Side-chain recognition between a minibinder and a histidine kinase domain protein

The target is a signal transduction histidine kinase dimerisation/phosphoacceptor domain-containing protein from Acidobacteriota.

Target sequence: MKLAGRTQIMAEENKVPQELVKELRVLAHDLSNALETIVQATYLLSQATLREDTRRWVELIDQSSQEAVRLNKKLREILRSQG

Starting minibinder sequence: GRRLPSPREFRELERLPPREVYRRLERLLREAGLDAQADRLVRYRRRHPPRSSGPIALGLLRLRQIPPEDREERARAFDRYFDHLVRRRREFGF

Predicted starting complex, target first:
Amino acid sequence: MKLAGRTQIMAEENKVPQELVKELRVLAHDLSNALETIVQATYLLSQATLREDTRRWVELIDQSSQEAVRLNKKLREILRSQG
Amino acid sequence: GRRLPSPREFRELERLPPREVYRRLERLLREAGLDAQADRLVRYRRRHPPRSSGPIALGLLRLRQIPPEDREERARAFDRYFDHLVRRRREFGF
Repeated sequence: MKLAGRTQIMAEENKVPQELVKELRVLAHDLSNALETIVQATYLLSQATLREDTRRWVELIDQSSQEAVRLNKKLREILRSQG
Repeated sequence: GRRLPSPREFRELERLPPREVYRRLERLLREAGLDAQADRLVRYRRRHPPRSSGPIALGLLRLRQIPPEDREERARAFDRYFDHLVRRRREFGF
């Protein structure tokens, strides 16, 4: 096996096809909108009269929603770098 | 205790064009004499052209739970809800 073949394997592809990038950007925006609704619905839940154990589940949903937002923001940054 | 908005009503509002849901919330605010809140909503929509109905539909449903004659509670509920919406948009880039 030639070392030259390994050198070529180290070269990386840097671009996703632009048609696919456009589709993924639309999906990321739609996901952001859905997450905003989840965040606001969770806020309304937190303002309701809840048992303590239910309140803890609402807090978990809120924390998990924030993590999903962070992940979607990173996805949008990657997509922005693609084009 | 405070009741939650109806999921069925939410789904119906969510299917409307976003500008229609904004119009309904603005109308509700102005009919309640809450012009300052309505003006804030209008400025927000101009600055952030909407792509979805969900967050504003929730706000509309929340205010509909409050009797129309309770102007002060409608104002407080709008202010709290909208402050949270604006804060989270800034924080999360919605």

All structures and changes in binding described here come from computation, not from measurement.

The first step makes the replacement Arg51→Gln in a loop of the binder, and predicted binding is essentially unchanged. Arg51 only grazes the target's Asn33, whereas the glutamine lies against the target's His29 and forms a hydrogen bond to it. This new contact brings no evident benefit, and the starting design remains the parent sequence.

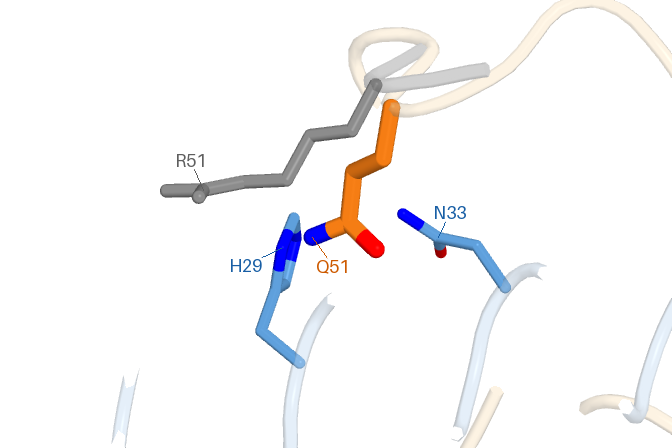
Arg51→Gln near target His29 and Asn33, with the old side chain in gray, the new one in orange and the target's residues in blue. Here and below, any dashes link polar atoms that lie close in one sampled model; the description keeps to bonds found in a majority of the models.

Phe92→Tyr, in the binder's fifth helix, is predicted to strengthen binding. Both rings rest against the target's Val39, Gln66 and Val69, but the tyrosine also forms a hydrogen bond to Gln66. Next to it, binder Glu91 gains a backbone hydrogen bond with the target's Lys73. Tyrosine probably suits this partly polar surface because it adds a hydroxyl group without giving up the aromatic ring. The variant becomes the parent sequence.

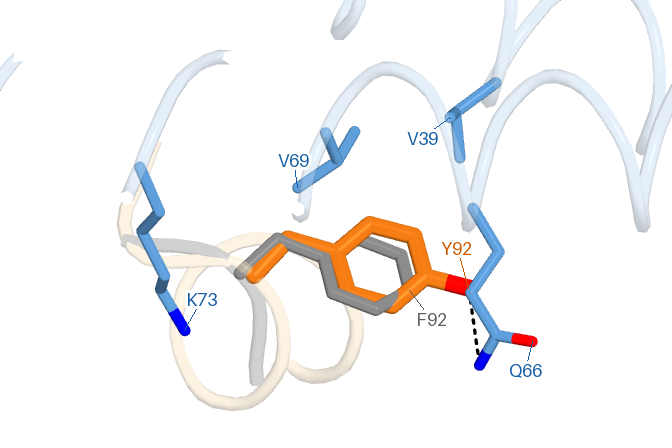
Phe92→Tyr with target Val39, Gln66, Val69 and Lys73.

One turn earlier in that helix, Arg88→Asn is expected to hurt considerably. The arginine lies against the target's Val39, while the much shorter asparagine scarcely reaches Val39 or Gln40. Binder Tyr92 also loses Val39, and binder Tyr81 loses the target's Tyr43, although a few contacts form elsewhere. The hydrocarbon stem of a long side chain seems to be needed to cover the valine. Arg88 stays.

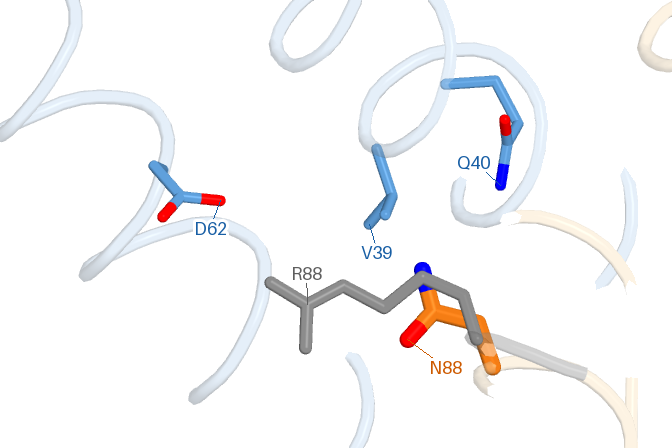
Arg88→Asn with target Val39, Gln40 and Asp62.

The next step combines three loop replacements, Pro5→Leu, Arg51→Tyr and Ser52→Asn, and the result outperforms the parent sequence in silico. Pro5 has only a marginal contact with the target's Leu44, and Leu5 has no lasting contact at all. Tyr51, however, settles against the target's Asn33 and Glu36 and forms a hydrogen bond to Glu36. Asn52 keeps the serine's contact with Asn33 and adds hydrogen bonds to the Asn33 backbone and to Glu36.

Binder Arg89 also gains a salt bridge with Glu36, so three side chains now converge on this acidic residue. That network plausibly outweighs the contacts lost by binder Leu4, Leu58 and Leu85, although this step cannot divide the credit among the replacements. All three enter the parent sequence.

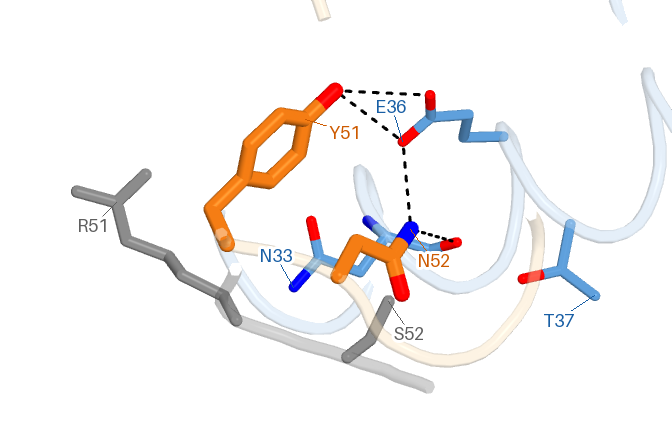
Ser52→Asn and Arg51→Tyr with target Asn33, Glu36 and Thr37.

Arg89→Asn, in the fifth helix, gives a much poorer predicted binder. Arginine lies against the target's Glu36 and pairs with its negative charge, whereas asparagine is neutral and hardly reaches it. Binder Tyr51 stops packing against Glu36 as well, which suggests that the residues around this glutamate support one another. Arg89 is retained.

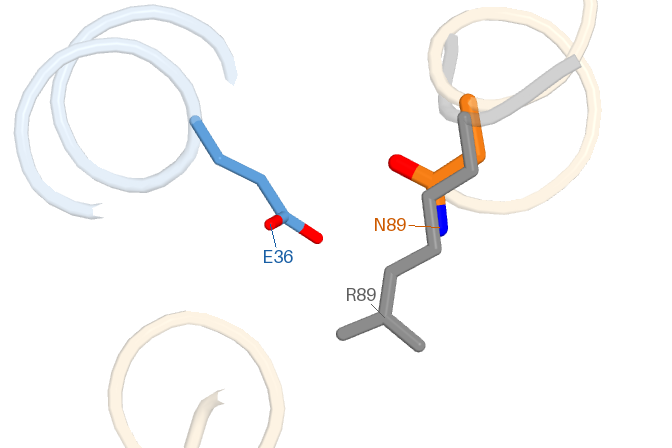
Arg89→Asn with target Glu36.

Arg80→Gly and Arg89→Tyr in the fifth helix, together with Phe94→His at the binder's C-terminus, are predicted to impair binding severely. Position 80 has little contact with the target before or after, though glycine tends to destabilize a helix. Tyr89 forfeits the salt bridge to the target's Glu36. Phe94 spreads over the target's Ser32, Leu35, Glu36, Val39 and Val69, while the smaller, more polar histidine makes only glancing contacts. Binder Tyr51 also moves from the target's Asn33 and Glu36 to His29. Any of the three replacements could contribute, and none is kept.

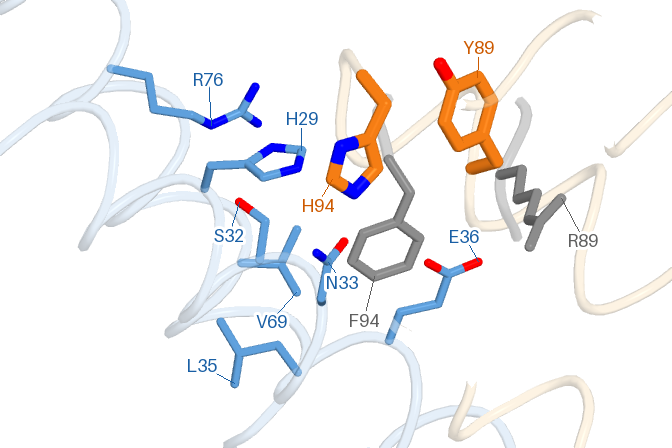
Phe94→His and Arg89→Tyr with target His29, Ser32, Asn33, Leu35, Glu36, Val69 and Arg76.

Made alone, Phe94→Ile underperforms the parent sequence in silico by a wide margin. Isoleucine still meets the target's Glu36 and Val69 but leaves Ser32, Leu35 and Val39, and binder Tyr51 comes away from the target's Asn33 and Glu36. Hydrophobicity alone is apparently insufficient here: a broad, flat ring spans a patch that a compact, branched side chain covers only in part. The phenylalanine stays.

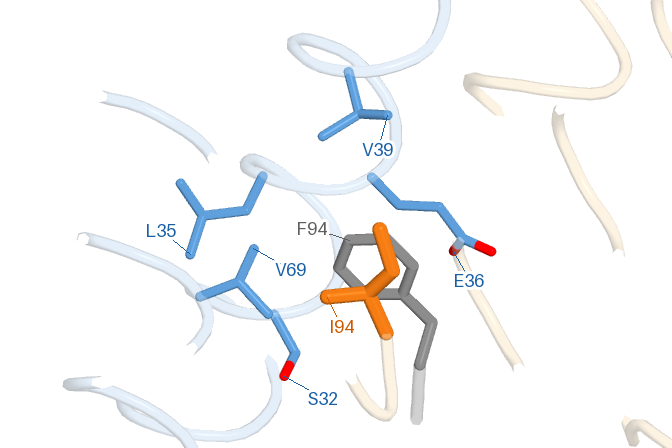
Phe94→Ile with target Ser32, Leu35, Glu36, Val39 and Val69.

In the binder's fourth helix, Leu58→Phe is predicted to weaken binding greatly. Leu58 fits against the target's Gln40 and Ala41. With phenylalanine, the complex cannot be modelled reliably, so there are no new contacts to interpret. The ring may simply be too bulky for a place where the two proteins approach closely. The parent sequence keeps its leucine.

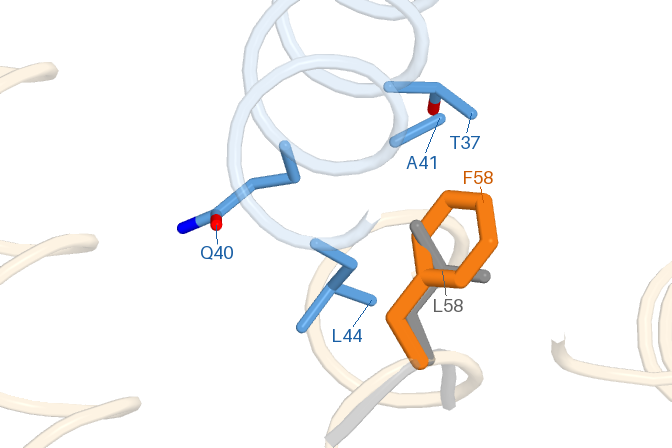
Leu58→Phe with target Thr37, Gln40, Ala41 and Leu44.

Returning to the fifth helix, Arg88→Lys is expected to help. In the current parent sequence, Arg88 covers the target's Val39 and forms a salt bridge with the target's Asp62. Lysine keeps the valine contact without the salt bridge, and binder Leu58 gains a contact with the target's Thr37. Set beside the asparagine result, this suggests that reaching Val39 matters more than pairing with Asp62, though the contacts do not fully explain the advantage of lysine. Lys88 is carried forward.

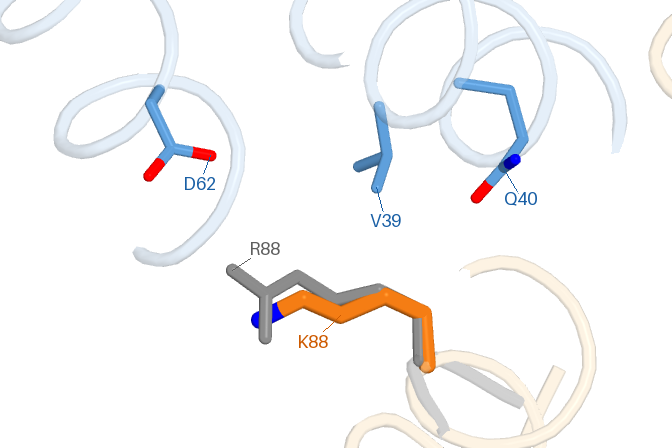
Arg88→Lys with target Val39, Gln40 and Asp62.

With Phe94→Arg at the C-terminus, the design is a far poorer predicted binder. The arginine abandons the whole patch covered by the ring and merely brushes the target's Arg76. Binder Tyr51 again loses the target's Asn33 and Glu36. A flexible, charged side chain is likely a poor match for the nonpolar surfaces of the target's Leu35, Val39 and Val69, and the replacement is dropped.

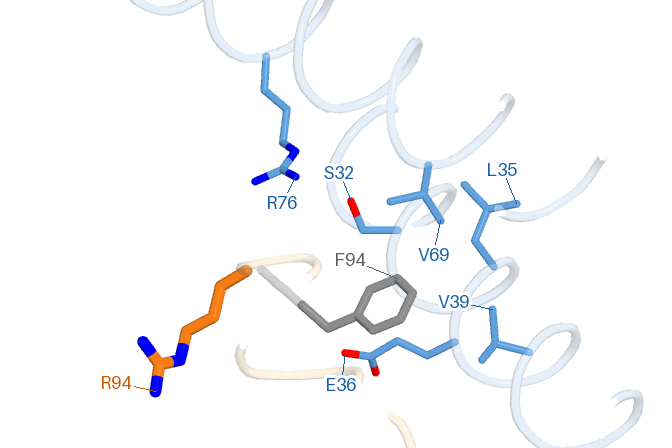
Phe94→Arg with target Ser32, Leu35, Glu36, Val39, Val69 and Arg76.

Phe10→Leu in the first helix, joined by Gly93→Phe and Phe94→Met in the C-terminal tail, is expected to hurt badly. Leu10 loses the contact that Phe10 makes with the target's Thr37. Met94 has no stable contact, but Phe93 takes over the same five target residues that Phe94 covers in the parent sequence, whereas Gly93 only skims the target's Arg76. Meanwhile, binder Tyr51 stops packing against the target's Glu36, and binder Tyr92 leaves the target's Val39. Filling the patch with a ring is thus not enough in this combination. The cost may lie in the rearranged tail, at position 10 or in both, and the parent sequence stands.

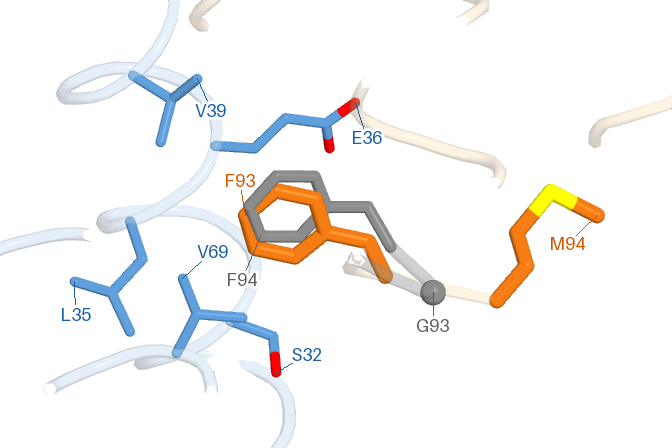
Gly93→Phe and Phe94→Met with target Ser32, Leu35, Glu36, Val39 and Val69.

Tyr51→Arg, which restores the starting residue in that loop, is predicted to impair binding. The arginine turns to the target's His29, giving up the tyrosine's contacts with Asn33 and Glu36. Binder Asn52 loses its hydrogen bond to Glu36, and binder Arg89 no longer packs against that residue. This single replacement shows that tyrosine contributes in its own right, perhaps by organizing its neighbors around the glutamate. As with the earlier glutamine, touching His29 seems to offer little. Tyr51 is kept.

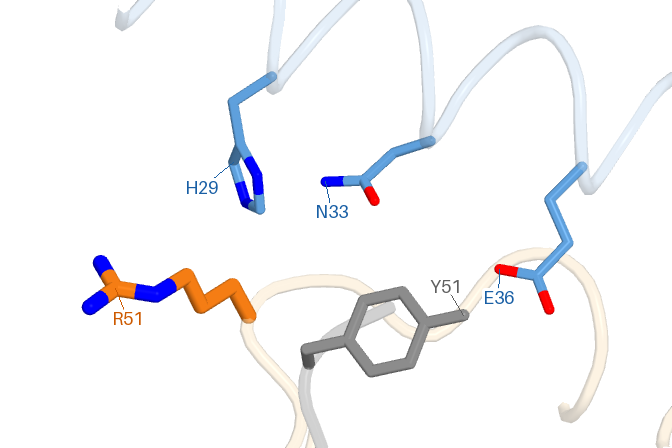
Tyr51→Arg with target His29, Asn33 and Glu36.

For Glu91→Gly, near the end of the fifth helix, the variant strongly underperforms in silico. Direct contacts hardly account for this, since Glu91 only grazes the target's Gln66 and glycine makes no steady contact. Yet binder Tyr51 loses its hold on the target's Asn33 and Glu36. One possibility is that glycine loosens the helical turn that positions the binder's Tyr92 and Phe94, with effects across the interface. The glutamate remains.

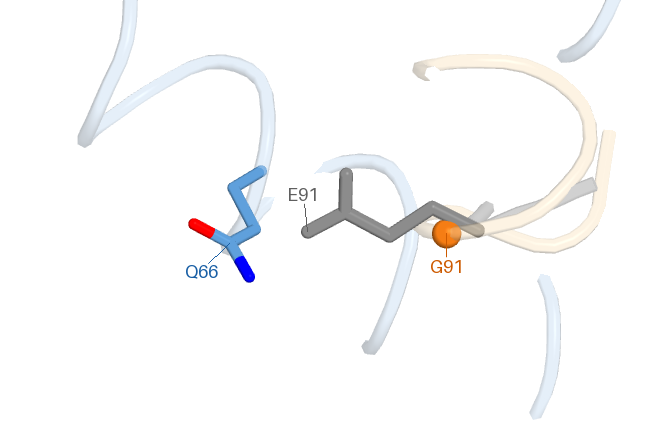
Glu91→Gly with target Gln66.

A step combining Pro55→Glu in the fourth helix, Tyr81→Gln in the fifth and Phe94→Asp in the tail is predicted to weaken binding drastically. In the parent sequence, Pro55 rests on the target's Glu36 and Thr37, Tyr81 on its Gln40, Tyr43 and Leu44, and Phe94 on the patch around its Leu35. No dependable arrangement of the complex emerges for the variant. Removing three rings and bringing two negative charges near Glu36 could both be unfavorable, but the effects cannot be separated. All three replacements are discarded.

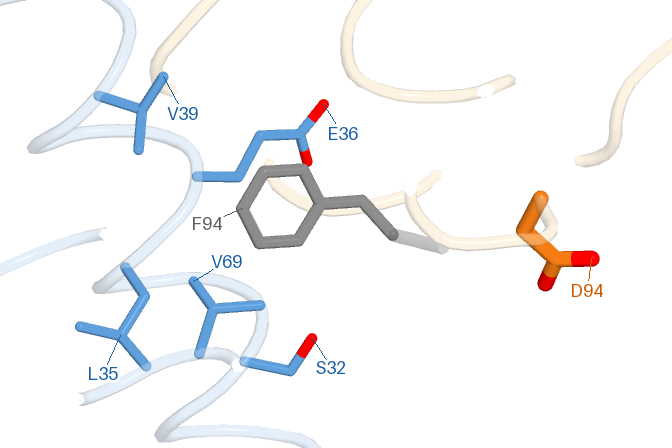
Phe94→Asp, with the variant laid onto the pose of the parent sequence, beside target Ser32, Leu35, Glu36, Val39 and Val69.

Tyr92→Val, in the fifth helix, makes a much poorer predicted binder. Valine keeps the contact with the target's Val69 and gains a backbone hydrogen bond with its Lys73, but no longer reaches its Val39 or Gln66. Binder Tyr51 also lets go of the target's Glu36. The position appears to need the span of a large side chain, and valine is also less comfortable in a helix. Tyr92 stays.

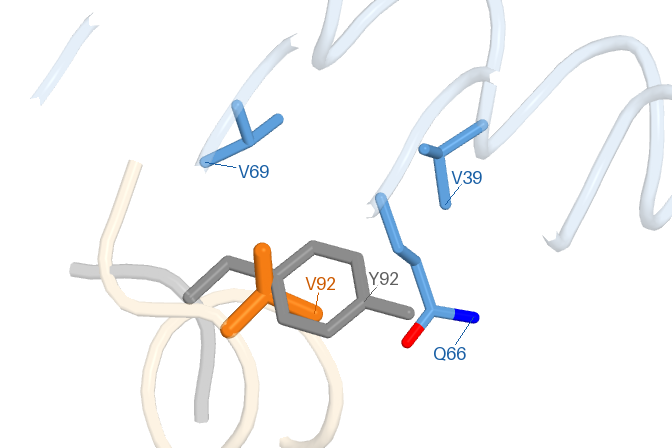
Tyr92→Val with target Val39, Gln66 and Val69.

Together, Glu14→Asn in the first helix, Asn52→Arg in the loop and Phe94→Leu in the tail are expected to hurt substantially. Position 14 loses only a faint contact with the target's Thr37. Arg52 meets the target's Ser32 and forms a salt bridge with its Glu36, but gives up the asparagine's hydrogen bonds and sits near the like charge of the target's Arg76. Leu94, like isoleucine before it, retains only the target's Glu36 and Val69, and binder Tyr51 disengages. The new salt bridge evidently does not offset the combined losses, and the set is not adopted.

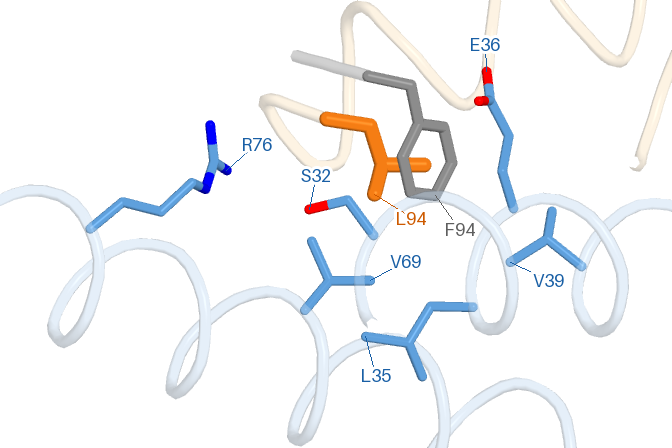
Phe94→Leu with target Ser32, Leu35, Glu36, Val39, Val69 and Arg76.

The replacements Tyr51→Lys in the loop and His84→Phe and Tyr92→Met in the fifth helix are together predicted to weaken binding. Lys51 leaves the target's Glu36 for its His29 and forms a backbone hydrogen bond with its Asn33. Phe84 keeps the histidine's contact with the target's Tyr43 and adds packing on Val39 and Gln40, but sacrifices the hydrogen bond to Gln40. Met92 holds the target's Gln66 and Val69 while losing Val39, and binder Pro55 and Leu58 both leave the target's Thr37. The result is consistent with the earlier preferences for tyrosine at 51 and 92, but leaves the effect of Phe84 unresolved. The parent sequence is unchanged.

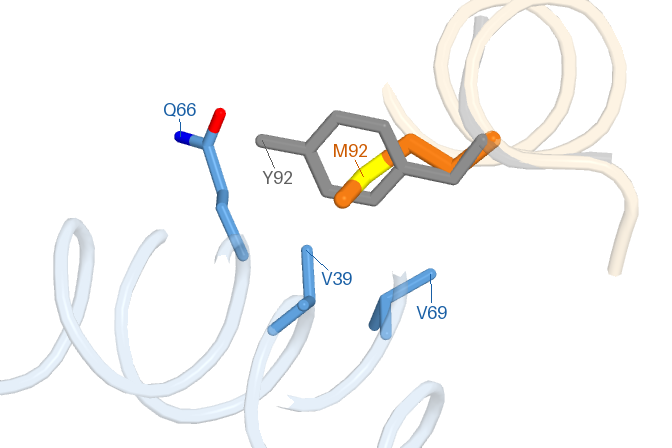
Tyr92→Met with target Val39, Gln66 and Val69.

The best design overall carries Pro5→Leu, Arg51→Tyr, Ser52→Asn, Arg88→Lys and Phe92→Tyr. It is a far better predicted binder than the starting design, and its interface is modelled with confidence.

Final minibinder sequence: GRRLLSPREFRELERLPPREVYRRLERLLREAGLDAQADRLVRYRRRHPPYNSGPIALGLLRLRQIPPEDREERARAFDRYFDHLVRKRREYGF

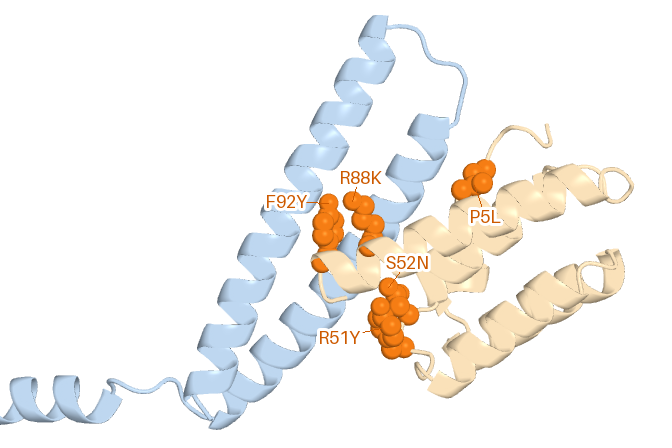
The whole final complex, with the target in pale blue, the binder in pale orange and the side chains that differ from the start as orange spheres.

Against this target, the predictions favor a polar network around Asn33 and Glu36 beside broad coverage of Leu35, Val39 and Val69. In the binder, the network comes from tyrosine at 51, hydrogen-bonding asparagine at 52 and a long, positively charged arginine at 89. The coverage comes from phenylalanine at 94, tyrosine at 92 and a long side chain at 88, preferably lysine. Leucine at 58 suits the close approach to the target's Thr37, Gln40 and Ala41. Binder Phe10, Pro55, Arg62, Tyr81, His84 and Leu85 complete the interface, although none is tested alone.

The predictions disfavor short side chains at binder positions 88, 89 and 92, aliphatic or charged substitutes for the ring at 94, a bulky ring at 58 and glycine at 91. Many of the poorer variants also pull binder Tyr51 away from the target's Glu36, so the favored replacements are those that fit their own site while leaving that network intact.